Side-chain changes in a minibinder designed against fibroblast growth factor 18

The target was bovine fibroblast growth factor 18, a secreted signalling protein. Its site comprised an N-terminal helix and a neighbouring surface of strands and loops, and the binder was a helical protein of 76 residues. All structures and binding effects described here came from computation, not measurement.

Target sequence: EENVDFRIHVENQTRARDDVSRKQLRLYQLYSRTSGKHIQVLGRRISARGEDGDKYAQLLVETDTFGSQVRIKGKETEFYLCMNRKGKLVGKPDGTSKECVFIEKVLENNYTALMSAKYSGWYVGFTKKGRPRKGPKTRENQQDVHFMKRYPKGQAELQKPFKYTTVTKRSRRIRPTHPG

Starting binder sequence: SEEERQAREAAAVIVRLAGQPGRRDRLARLIRRLGPAGLRIFRRLVRILKRRLRAQGEEQKLQGVLRLKQDVEAQQ

In the starting model, the binder's first three helices gathered around the target's N-terminal helix, while its fourth lay along the strands. Each mutant was made from, and compared with, the best design so far, termed the working design.

(1) Given P21N, the mutant was expected to bind slightly better than the starting design. The proline, at the start of binder helix 2, had rested against target Q24, T63 and the T65–G67 loop. Asparagine kept the Q24 contact and hydrogen-bonded to target T63 and the backbone of D64 and T65, although binder D71 lost its salt bridge to target K149. The small margin suggested that polar bonds largely substituted for the proline's packing. The change was kept.

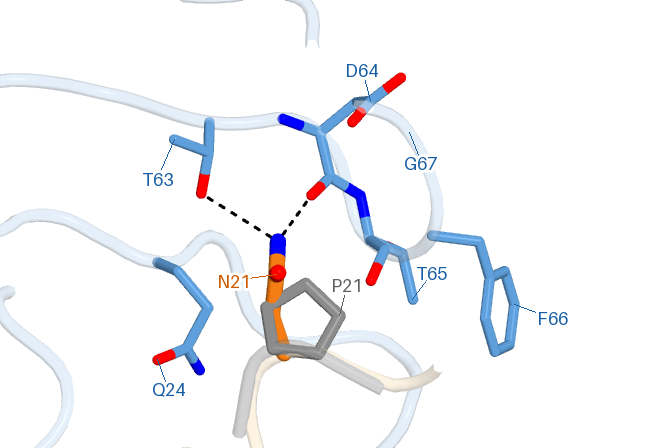
P21N beside target Q24 and T63–G67, with the old side chain in gray, the new one in orange and target residues in blue. Dashes in these pictures mark polar contacts in a single prediction; the text follows the consensus of the predictions, so the two can differ.

(2) The binding prediction for A74M was a large gain. In the binder's C-terminal loop, alanine had reached only target Y151, whereas methionine lay against Y28, K149, R150 and Y151. Binder Q75 also formed a main-chain hydrogen bond with target Y151. A long, flexible, nonpolar side chain probably suited this patch of aromatic rings and the aliphatic stems of basic residues. The change was carried forward.

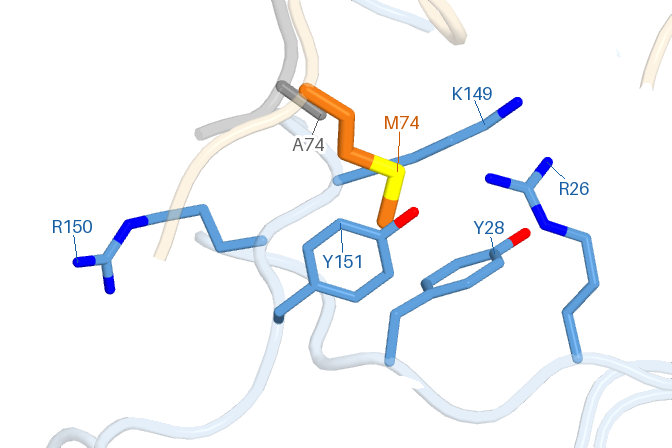
A74M with target Y28, K149, R150 and Y151.

(3) Carrying M74Q, the binder was predicted to be far weaker than the working design. Glutamine only grazed target N110, M148, K149 and Y151, the pose shifted, and the bond from binder Q75 to target Y151 disappeared. Since glutamine is about as long as methionine, the patch appeared to need nonpolar character as well as reach. Methionine was retained.

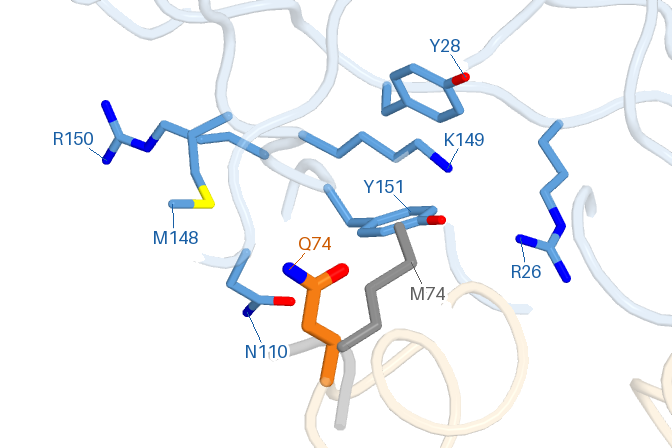
M74Q with target Y28, N110 and M148–Y151.

(4) For modelled binding, Q60E was neutral. Neither residue at this position in binder helix 4 made lasting contact with the target, so the added charge presumably had no partner there. The change was not kept.

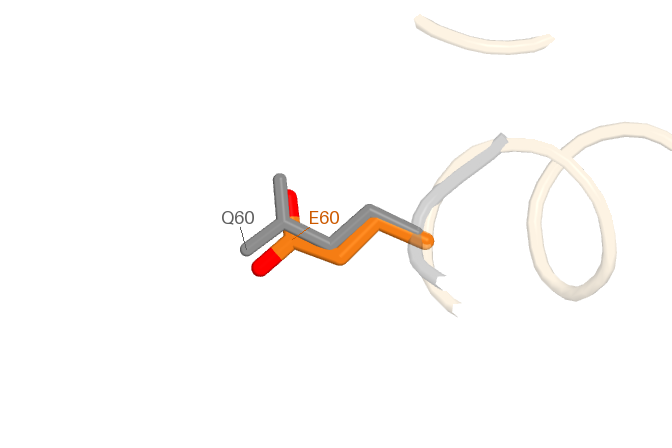
Q60E, with no target residue near enough to be drawn.

(5) Set against the working design, N21D roughly matched it in predicted binding. Aspartate preserved contacts with target Q24, T63 and T65 and added a salt bridge to target R26. However, the pose shifted and salt bridges to target D18 and E2 were lost, which may have offset the new pairing. Asparagine stayed.

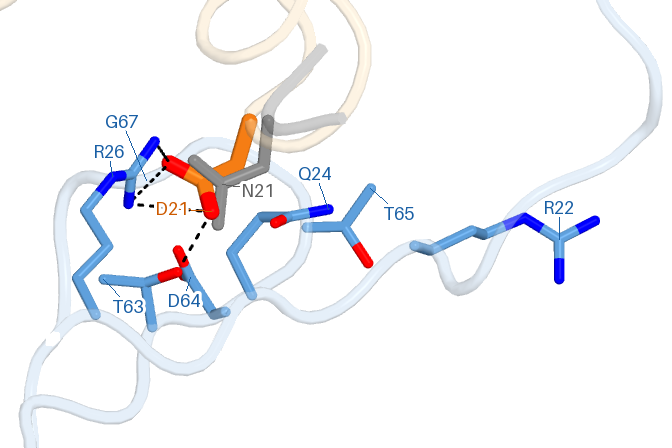
N21D with target Q24, R26, T63, T65 and G67.

(6) On this prediction, I41Q left binding about the same. Isoleucine in binder helix 3 had touched target E2 and F6; glutamine instead met N3 and V4, hydrogen-bonding to the V4 backbone. This end of the target helix seemed to accept a polar contact in place of a nonpolar one. The change was set aside.

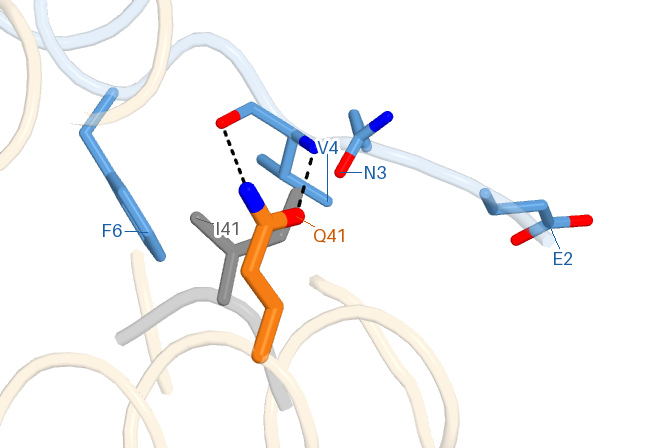
I41Q with target E2, N3, V4 and F6.

(7) Given R26N in binder helix 2, the mutant was expected to bind about as well as the working design. A salt bridge to target D18 gave way to a hydrogen bond with target D19, suggesting that this acidic loop did not require a positive partner here. The working design was unchanged.

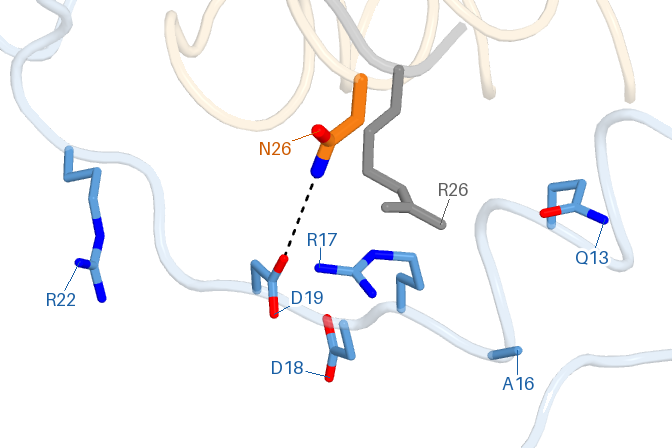
Binder change R26N with target R17, D18 and D19.

(8) The computed binding call for L17D/Q20N was a slight gain. Leucine in binder helix 1 had only brushed target Q13 and T14, and aspartate likewise made little contact with T14. In the following binder loop, glutamine had skimmed target V20 and T65, whereas the shorter asparagine settled against V20 and F66. That closer fit may have helped, but neither change was tested alone. Both were carried forward.

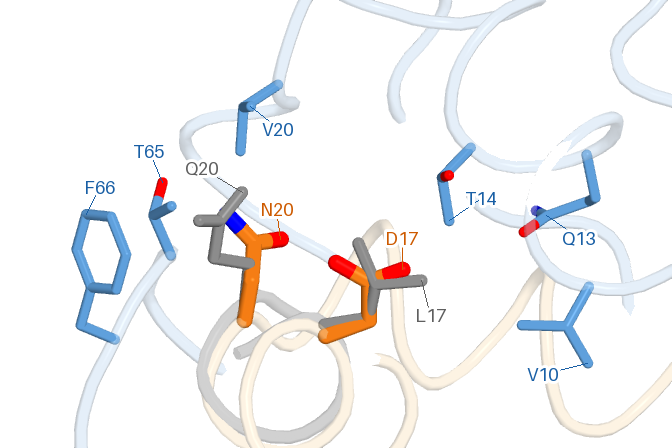
L17D/Q20N with target Q13, T14, V20, T65 and F66.

(9) Carrying R23L/L27G, the binder was modelled as far weaker than the working design. In binder helix 2, R23 had lightly touched target Q13, R17 and V20, and L27 had packed against target V10. Neither replacement held a contact, and the binder adopted a different pose. Glycine removed a nonpolar side chain and may also have destabilized the helix, although its effect could not be separated from that of R23L. Both were discarded.

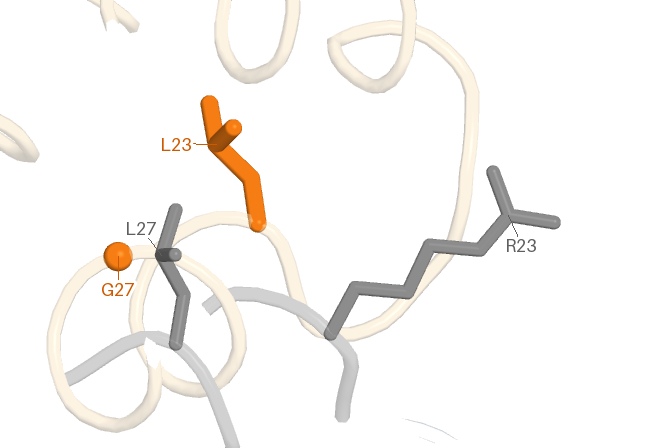
R23L/L27G, with the old binder superimposed on the new pose and no target residue close enough to show.

(10) For predicted binding, V13M was neutral. Valine in binder helix 1 had contacted target V10, while methionine reached R7 and E11 in a shifted pose. Binder L45 also parted from target F6, so the longer side chain apparently redistributed contacts without net benefit. Valine was retained.

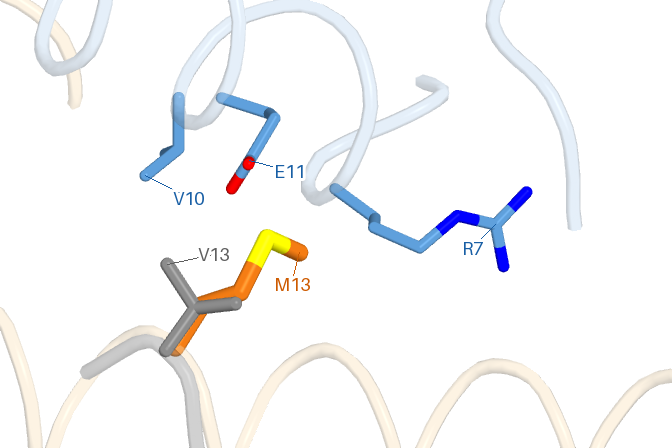
V13M with target R7, V10 and E11.

(11) Compared with the working design, the reversion N21P stood about level in computed binding. Hydrogen bonds to the backbone of target D64 and T65 were replaced by packing against Q24, T63, T65 and G67. Asparagine's earlier slight advantage was thus not evident in this background, implying that those bonds were dispensable. The working design kept asparagine.

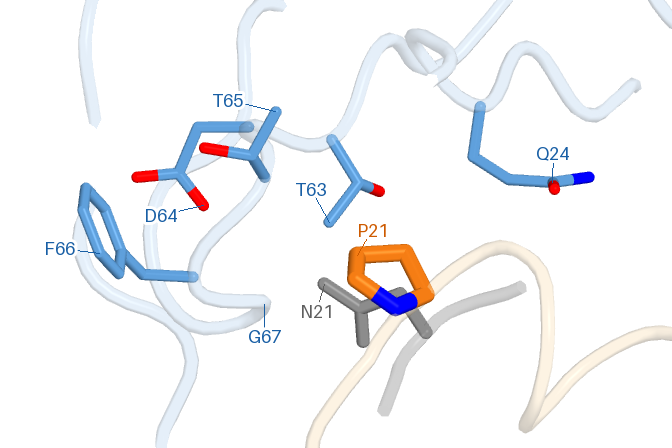
N21P with target Q24 and T63–G67.

(12) As predicted here, I41H made little difference to binding. Isoleucine had touched target E2, whereas histidine found no stable partner, and the pose shifted. Together with I41Q, this suggested that binder position 41 contributed little. The change was not adopted.

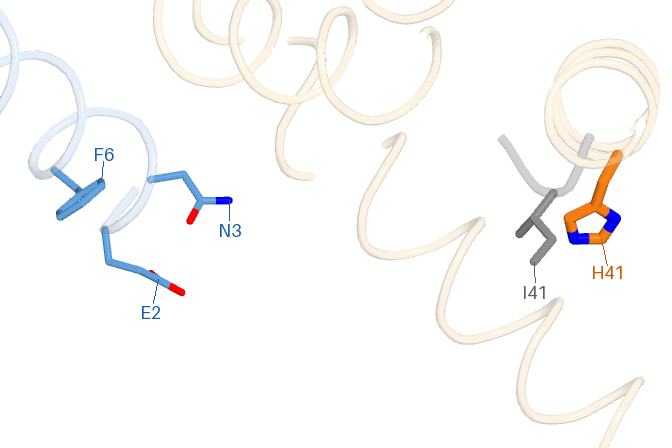
I41H with target E2, N3 and F6.

(13) Given G64A, the mutant was expected to surpass the working design in binding. Neither residue, in binder helix 4, held a contact with the target. Elsewhere, binder L30 gained contact with target V10 and binder R67 lost its salt bridge to target E104, which did not clearly explain the gain. Alanine favors helices more than glycine does and may have steadied helix 4. The change was kept.

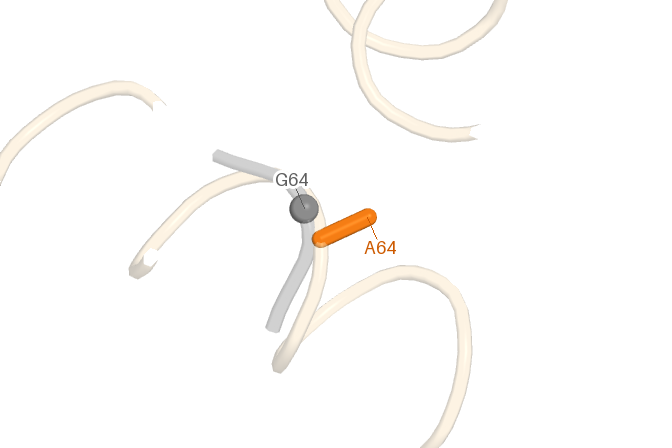
G64A, with no target residue within drawing range.

(14) The binding prediction for Q63R was a large loss. Glutamine in binder helix 4 had lain against target K105 and V106 and hydrogen-bonded to the V106 backbone. Arginine gave up all of this for a glancing contact with target E104. It was probably too long to reproduce the bond, and its charge may have been unwelcome near target K105. Glutamine was retained.

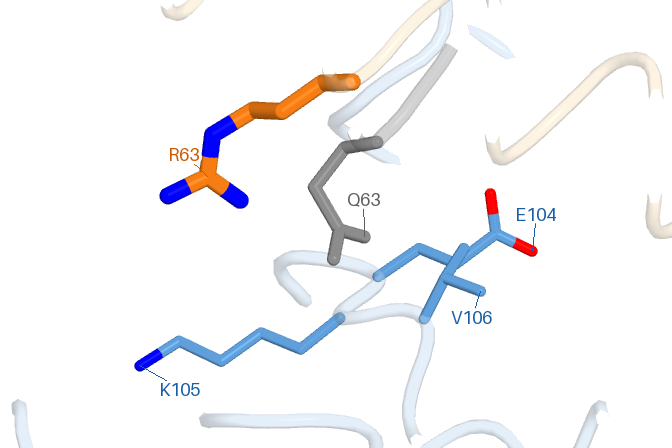
Q63R with target E104, K105 and V106.

(15) Carrying N21V, the binder was predicted to be about as strong as the working design. Valine preserved the main-chain hydrogen bond with target T65 and exchanged the other bonds to that loop for packing against Q24, T63, T65 and G67. Polar and nonpolar contacts again seemed interchangeable here, and the change was not kept.

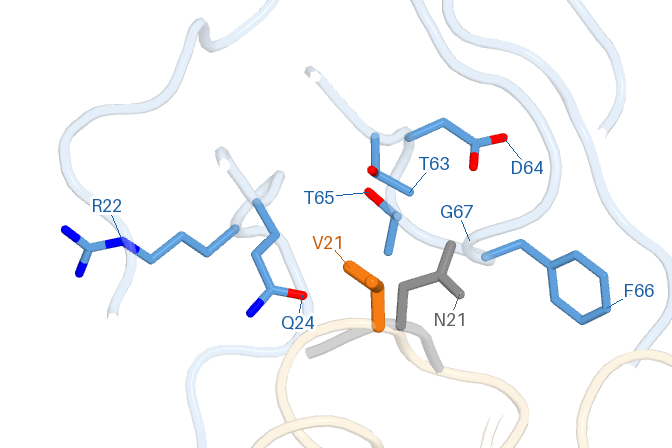
N21V with target Q24 and T63–G67.

The best design overall was mutant 13, which carried L17D/Q20N/P21N/G64A/A74M. It was predicted to bind far better than the starting design, and its interface was modelled with confidence.

Final binder sequence: SEEERQAREAAAVIVRDAGNNGRRDRLARLIRRLGPAGLRIFRRLVRILKRRLRAQGEEQKLQAVLRLKQDVEMQQ

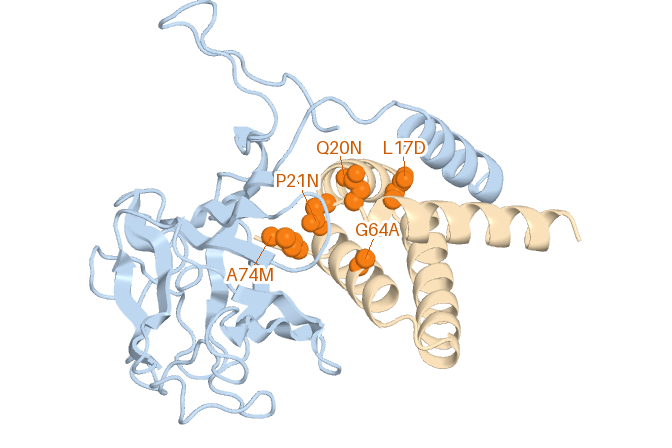
The whole final complex, with the target in pale blue, the binder in pale orange and side chains that differ from the start as orange spheres.

Taken together, the predictions favored a binder anchored on the target's strands by helix 4 and the loop after it. Binder position 74 called for a long nonpolar side chain, here methionine, against target Y28 and K149–Y151. Position 63 was better served by glutamine, bonded to the backbone of target V106, than by arginine, and position 64 by alanine than by glycine. In the final model, binder L27, L30, L34, F42 and L45 covered the target helix around F6 and V10, while binder L66, Q70 and D71 engaged target V106, T112 and R26, though none of these was varied alone.

The predictions slightly favored the pair D17 and N20 in the binder, and were largely indifferent to the alternatives tried at binder positions 13, 21, 26, 41 and 60. They argued against a small or polar residue at 74, arginine at 63, and the combination of leucine at 23 with glycine at 27.